Mutations in a minibinder against a Sphingobacterium inclusion body protein

The target was an inclusion body protein from Sphingobacterium.

Target sequence: MTKFLMPITPILRLGFRQVKSDRMTPTNVALRQNIDKAVIGTYPNFELDYSKIEISSGSFIGGGATGISASLGLLSINWDVTLNTLYQSKADDQVIILLYQPTANEFMTAPTPPMRADGAIDITIPDHLLGAKGHVWIFFADRKGSKVSGSTYLGEVDLL

Starting binder sequence: MSEAQRRFVEELKARLRAAGVSSIRTPDEMAAFVDEFFDEYARAHPEDADEVTDAFRMYALFNVFRELQ

Here is the predicted structure of the unmutated complex.
Amino acid sequence: MTKFLMPITPILRLGFRQVKSDRMTPTNVALRQNIDKAVIGTYPNFELDYSKIEISSGSFIGGGATGISASLGLLSINWDVTLNTLYQSKADDQVIILLYQPTANEFMTAPTPPMRADGAIDITIPDHLLGAKGHVWIFFADRKGSKVSGSTYLGEVDLL
Amino acid sequence: MSEAQRRFVEELKARLRAAGVSSIRTPDEMAAFVDEFFDEYARAHPEDADEVTDAFRMYALFNVFRELQ
């Protein structure tokens, strides 16, 4: 688990910012929670259930109905842009997207975070990551980074 | 990317090259680097705050760290 999470430590620092712990860093909170939820099997044959991995935890509203597809070297993601005044969501909320390709053992994201109001993004997939499956997560943060949503696992896609 | 965002990325790359990417091996070492660099940058470039959001900084760090390995 630590080797899986170390490369995405920057994203986890934001994603677990709302979790209160006087003695643990956001990354250590993320590690503990994900060990309990996403590691399956028994020593020494541990595996990850990607559908149970969480890259954020918080009270902010997410993207509602989300979609994902991949074609022609592009990973396309869309989400609901509707604002909710109860949660104080805004058009310029930041969207955090993470792709993991297990065959290459590589993570990637967009070059810059899209805004909630964008409603969609196309991410160019490098050639060396094509031809295999990828796993995608999404979460939302306000522009100041003080509130985050829980993460949504968008599923497995064939990176074509 | 905006001018402010490009400046952040270039200073981030310079700092990681100077420290050596291999010197950051654990989540705690990454957190220490982030706290020091992000605070230092925010103090040096307060005018960049609107464009260099928390989310952008985390994306930039992730992307640059991956690029320099």

All structures and binding effects described here came from computation, and none was measured.

1. F62R/R66M changed the fourth helix of the starting design, the initial running best. Binder F62 lay against target P7, I8, I11, F107, M108 and T109, while binder R66 formed a salt bridge with target E106 and a hydrogen bond to the F107 backbone. The mutant's predicted affinity, set against the running best, came out far behind. It could not be placed reliably on the target. Putting a charge into a greasy patch and removing a salt bridge could each have hurt, but their effects were not separated.

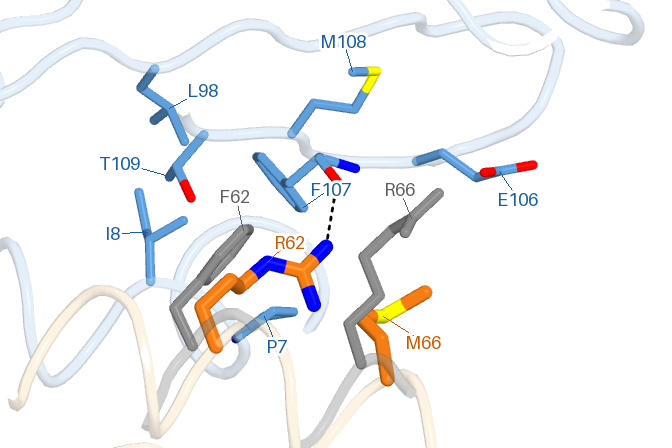
F62R/R66M with target P7, I8, E106, F107 and M108, showing old side chains in gray, new ones in orange and target residues in blue. In every panel, a dashed line is a polar contact in that particular model; the text follows the consensus of the predictions, so the two can differ.

2. D54G removed an aspartate at the start of the binder's fourth helix that formed a salt bridge with target R17. Predicted binding trailed that of the running best. The glycine only grazed target R143, K144 and G145, and binder D28 gained a hydrogen bond to target N28. Glycine may have loosened the helix while offering no side chain contact in place of the salt bridge.

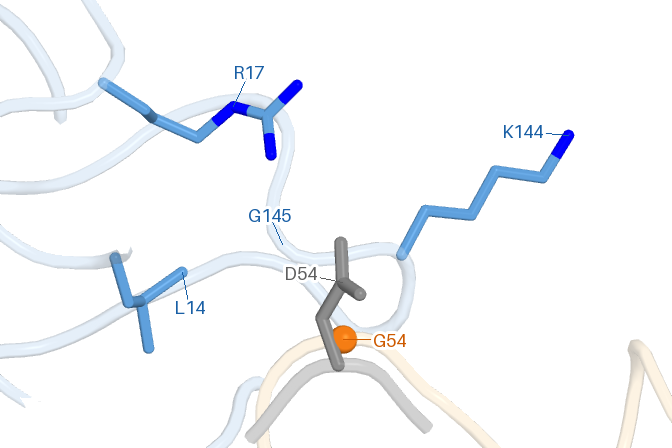
D54G beside target L14, R17, K144 and G145.

3. T53K altered the binder loop just before that helix, where threonine hydrogen-bonded to target Q94 and rested against R143. With this mutation, affinity was expected to fall sharply. No dependable bound structure emerged, but a long, charged side chain may have been hard to accommodate here, particularly beside a target arginine.

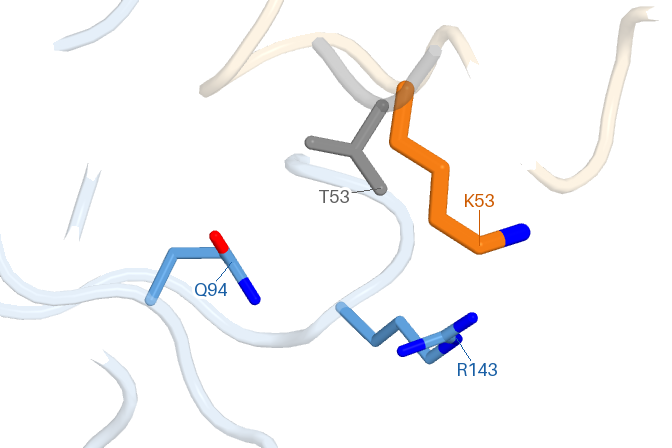
T53K beside target Q94 and R143.

4. F56M/R66D replaced the binder ring lying on target T112 and P113, along with the arginine that engaged target E106 and F107. Set against the running best, computed affinity came out far behind. The binding geometry was uncertain. An aspartate facing target E106 would plausibly have turned attraction into repulsion, although F56M could also have contributed.

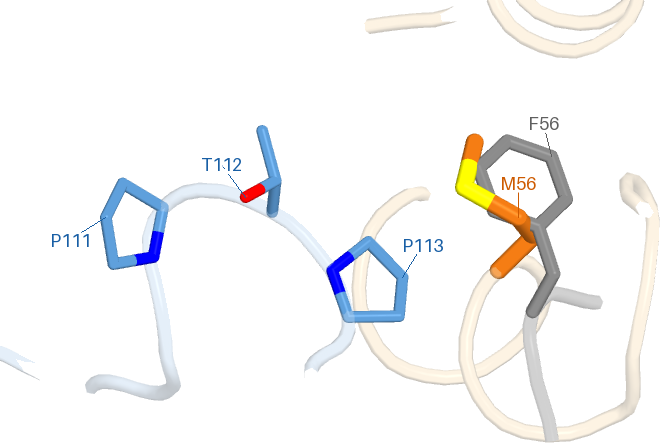
F56M beside target P111, T112 and P113.

5. D35Y/N63Q changed a residue in the binder's second helix that formed a salt bridge with target R13, and one in the fourth that hydrogen-bonded to the backbone of target A110. Modelled binding trailed that of the running best. There was no trustworthy complex to inspect, so disruption of either polar contact remained a possible cause.

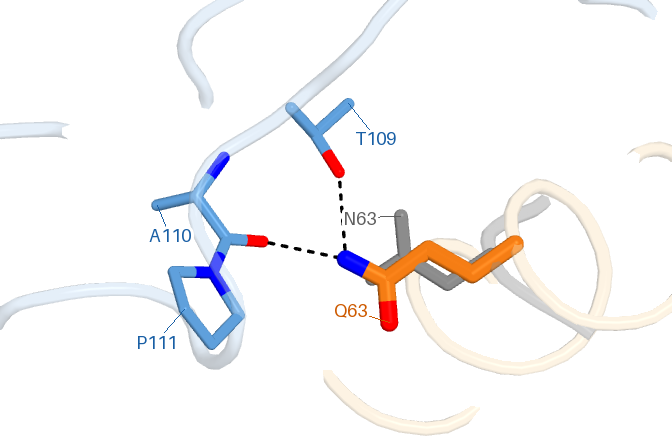
N63Q beside target T109, A110 and P111.

6. P27I/T53D replaced a proline in the binder's second helix, which touched target T2, M6 and T27, and the loop threonine next to target Q94 and R143. Affinity was predicted to drop steeply. The mutant's position on the target was unresolved. Taken with T53K, this suggested that binder position 53 disliked either charge, but P27I could equally have been responsible.

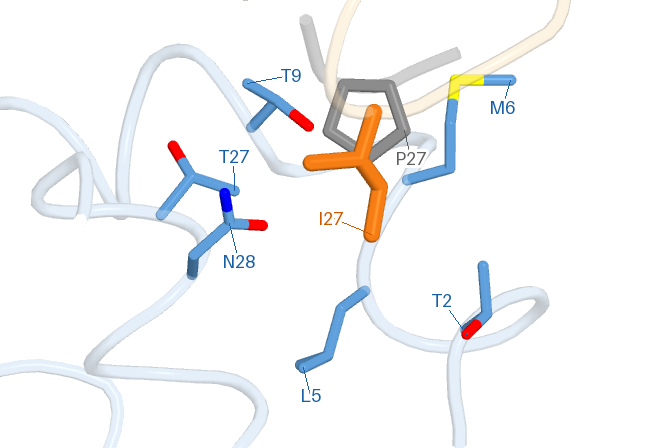
P27I among target T2, L5, M6, T9, T27 and N28.

7. Y59V changed a tyrosine in the binder's fourth helix. It had hydrogen-bonded to target T109 and the backbones of V95 and I97, and leaned on I96, T109, A110, T112 and P113. The mutant's predicted affinity came out ahead, and it became the running best. Valine touched only target P113, and binder A55 lost its contact with that residue, so the contacts did not explain the gain. Perhaps a bulky ring carried a steric or desolvation cost that a compact side chain avoided.

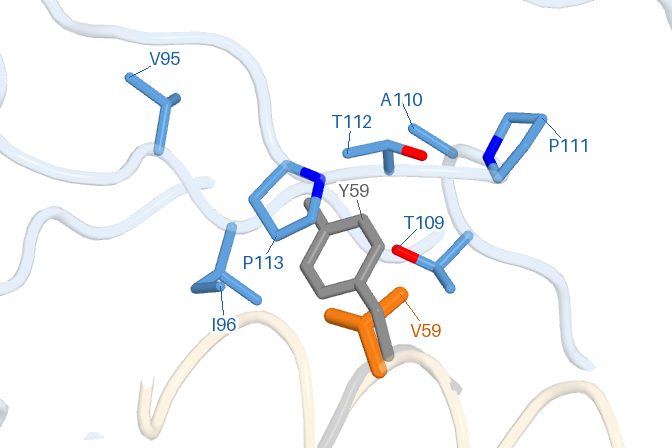
Y59V among target V95, I96, T109, A110, T112 and P113.

8. D50E, made on the Y59V design, lengthened an acidic residue in the binder's third helix whose backbone hydrogen-bonded to target R143. Computed binding resembled that of the running best, and the mutation was not kept. Glutamate made the same bond, as seemed reasonable for a contact that used the main chain.

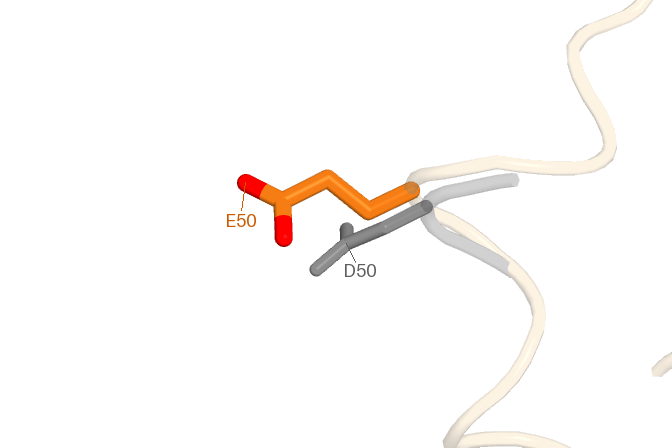
D50E, with no target residue near enough to be drawn.

9. N63Q, this time alone, lengthened the binder amide that hydrogen-bonded to the backbone of target A110. Affinity was expected to decrease. Glutamine bonded to target T109 instead, and binder T53 settled against target Q94. In this background, the extra methylene probably carried the amide away from its backbone partner, and the replacement bond may have been a poor trade.

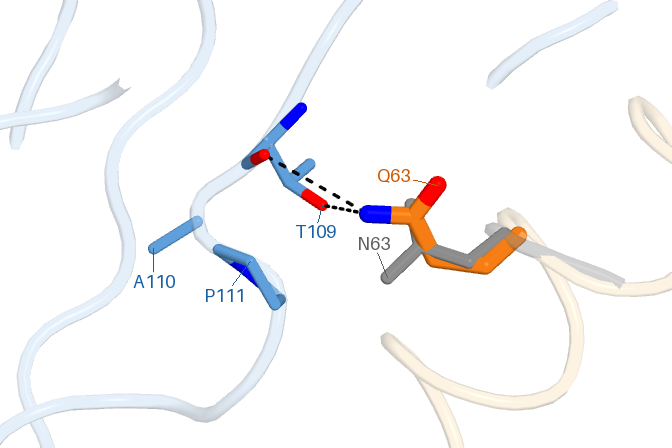
N63Q near target T109, A110 and P111.

10. D50R/D54M replaced the binder aspartates that made the backbone hydrogen bond to target R143 and the salt bridge to target R17. Predicted affinity came out even with the running best, which stayed in place. Binder R50 kept the backbone bond and formed a salt bridge with target D92, but also lay against the like-charged R143. Binder M54 touched target G145. Elsewhere, binder T53 and A55 gained packing with target Q94 and I96, respectively, and binder N63 lost its bond to target A110. Gains and losses may have cancelled, and the bridge to target R17 appeared dispensable in this combination.

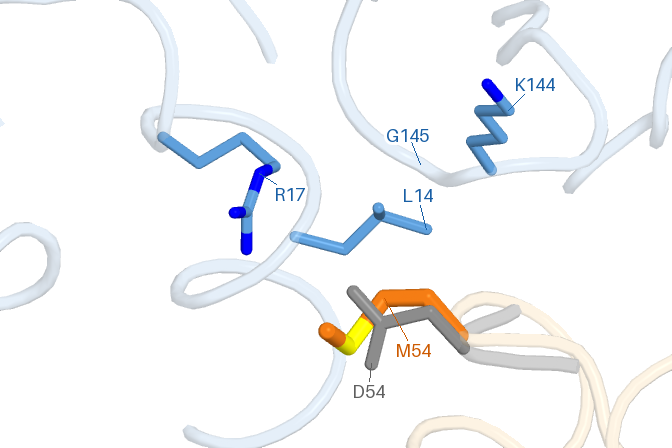
D54M beside target L14, R17, K144 and G145.

11. D35Y, now alone, replaced the binder aspartate paired with target R13. Modelled binding trailed that of the running best by a wide margin. No reliable binding mode was found. The likeliest reading was that target R13 favored an acidic partner here, and a bulky neutral ring could not stand in for one.

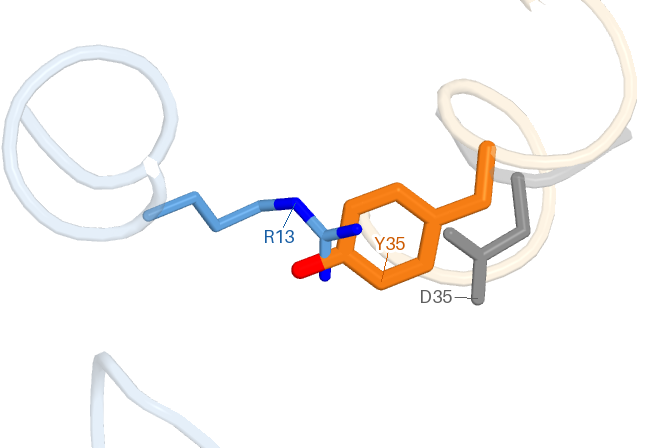
D35Y near target R13, with the mutant superimposed on the earlier design's pose.

12. V59W put tryptophan in place of the binder valine that touched target P113. Affinity was predicted to decrease greatly. The indole lay on target T109 and P111, and contacts shifted well beyond it. Binder F56 lost target T112, binder M58 lost target R13, binder P27 traded target T27 for L5 and L31, and binder M30 gained target M6. Since valine had also outranked tyrosine, a large ring here probably kept the binder from seating well.

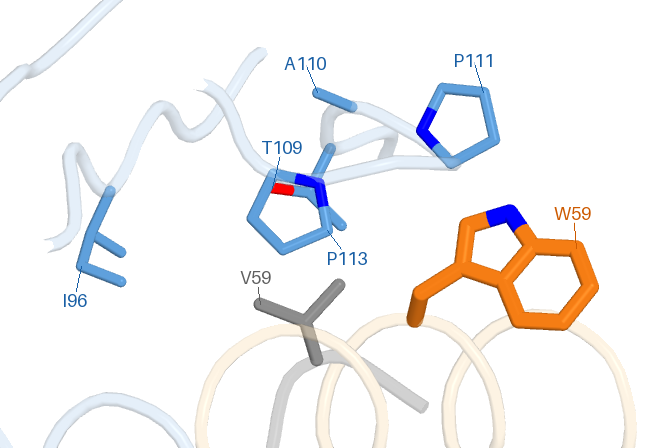
V59W among target I96, T109, A110, P111 and P113.

13. V34W/D54Q changed a valine in the binder's second helix that touched target R13, and the aspartate paired with target R17. Computed affinity came out level with the running best, and neither mutation was kept. Binder W34 spread over target T9, P10 and R13, while binder Q54 rested on target K144 and G145. Binder T53 and A55 added packing with target Q94 and P113, respectively. The extra packing may have offset the lost salt bridge, or both mutations may have mattered little.

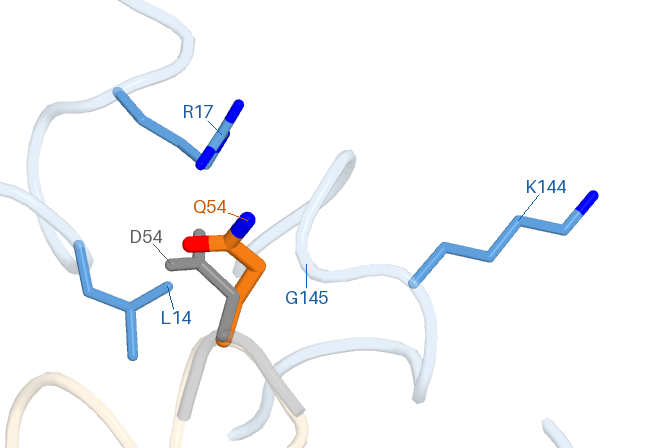
D54Q beside target L14, R17, K144 and G145.

14. M30W enlarged a residue in the binder's second helix that touched target T9 in the running best. Predicted binding surpassed that of the running best, so M30W was carried forward with Y59V. Tryptophan covered target T9, P10 and R13, although binder P27 lost target T27 and binder F62 lost target I11. The broad indole likely suited this face of the target helix, where a proline ring and an arginine's aliphatic stem offered surface to bury.

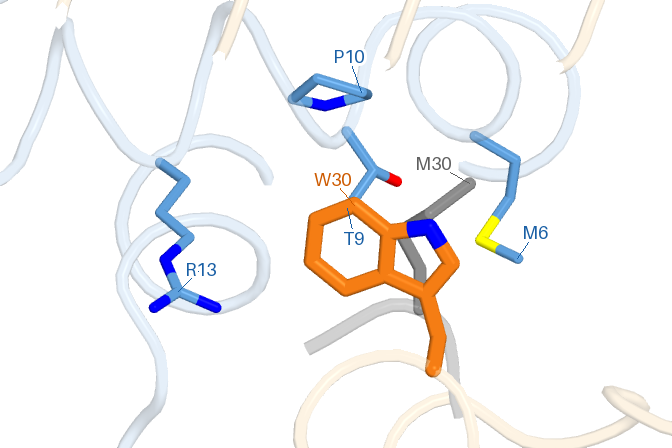
M30W beside target M6, T9, P10 and R13.

15. T53P/A55P placed prolines where the binder's loop entered its fourth helix. Binder T53 had hydrogen-bonded to target Q94 and touched both Q94 and R143, while binder A55 touched Q94. Affinity was expected to increase, and both mutations joined the running best. Binder P53 kept the packing without the hydrogen bond, and P55 reached target L14, Q94, R143 and G145. Between them, binder D54 gained a main-chain hydrogen bond with the backbone of target R143, plus contact with K144 and G145. Proline restricts the backbone and is often tolerated in a helix's first turn, so the pair may have fixed this segment in a complementary shape. Neither was tested alone.

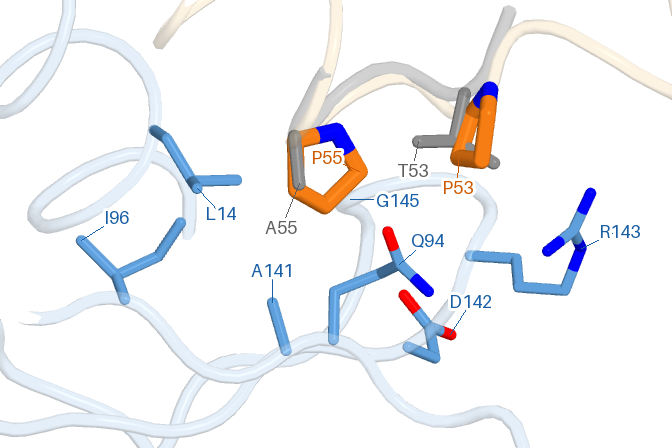
T53P/A55P among target L14, Q94, I96, R143 and G145.

16. N63Q was made on the proline-containing design, where binder N63 only brushed target T109, A110 and P111. Set against the running best, predicted affinity came out even, and asparagine stayed. Glutamine hydrogen-bonded to target T109 and the A110 backbone, while binder F62 lost a contact with target I11 that had returned in the running best. Unlike in mutant 9, there was no asparagine bond to forfeit, and the new bonds may only have repaid the cost of shedding water.

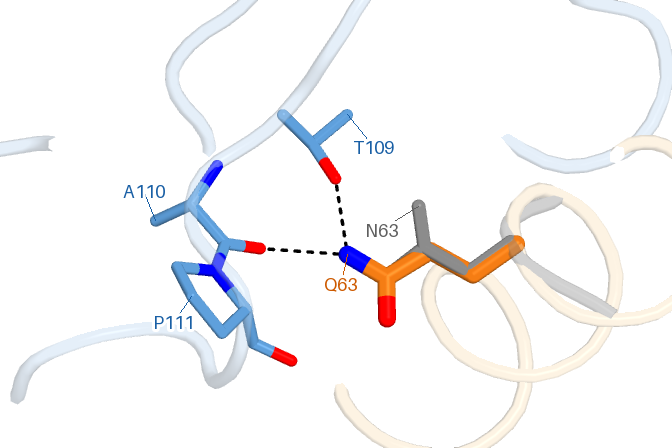
N63Q alongside target T109, A110 and P111.

17. E51A trimmed a glutamate in the binder's third helix that made only glancing contact with target R143. Modelled binding resembled that of the running best, which was retained. Alanine was just as peripheral, and binder F62 again lost target I11. The glutamate's charge apparently contributed little.

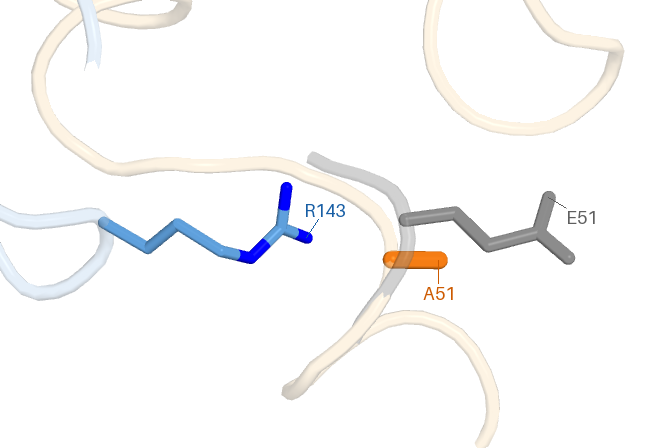
E51A near target R143.

18. F56L/F62V shrank two rings in the binder's fourth helix. F56 had rested on target T112 and P113, and F62 on target I8, P10, I11, F107, M108 and T109. Affinity was expected to stay put, and the pair was not adopted. Leucine kept the same partners, whereas valine held only target I8, P10 and I11. Binder W30 and N63 gained hydrogen bonds to the backbones of target M6 and A110, respectively, and binder P27 regained target T27. Binder W30 and M58 lost target R13, and M58 also lost target L14. Smaller hydrophobic residues seemed adequate, possibly helped by these adjustments.

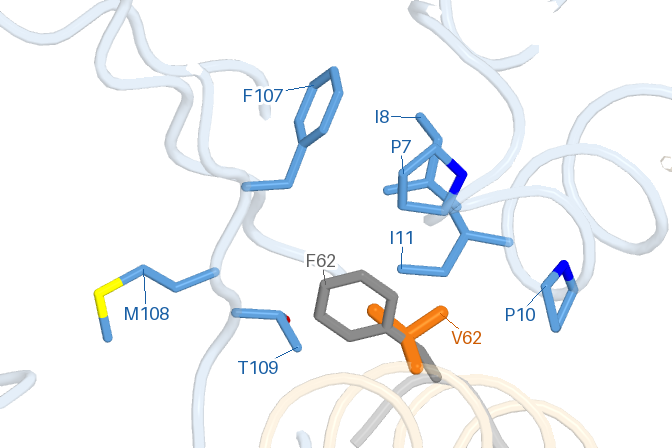
F62V among target I8, P10, I11, F107, M108 and T109.

The best design overall was M30W/T53P/A55P/Y59V. It had a confidently modelled interface and was predicted to bind far better than the start.

Final binder sequence: MSEAQRRFVEELKARLRAAGVSSIRTPDEWAAFVDEFFDEYARAHPEDADEVPDPFRMVALFNVFRELQ

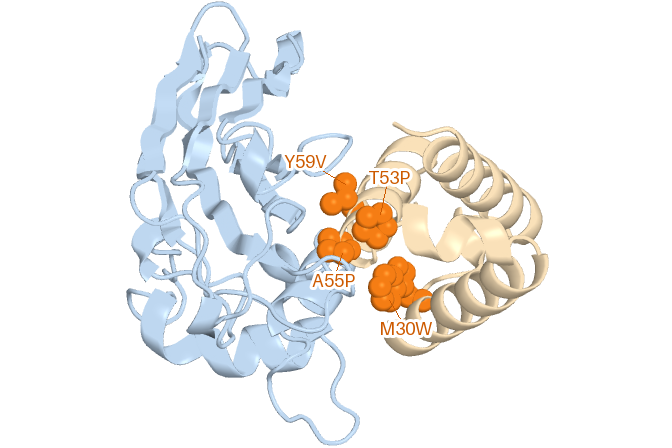
The whole final complex, with the target in pale blue, the binder in pale orange and side chains that differ from the start as orange spheres.

For this target, the predictions favored a broad aromatic at binder position 30, over target T9, P10 and R13, and an acid at binder position 35 to pair with R13. They also favored a compact hydrophobic residue at binder position 59, by target P113, and prolines together at binder positions 53 and 55, against target Q94 and R143. Binder positions 56 and 62 provided hydrophobic contact around target P113 and I8, respectively, and did not have to be aromatic. Binder R66, paired with target E106, looked worth keeping, though it was never changed alone. Binder positions 50 and 51 were tolerant, and 54 accepted methionine or glutamine alongside a second mutation.

On the binder, the predictions argued against large rings at 59, tyrosine at 35, lysine at 53 and glycine at 54, while glutamine at 63 was neutral at best. Aspartate at 53 or 66 and arginine at 62 also looked risky, although that evidence came only from double mutants.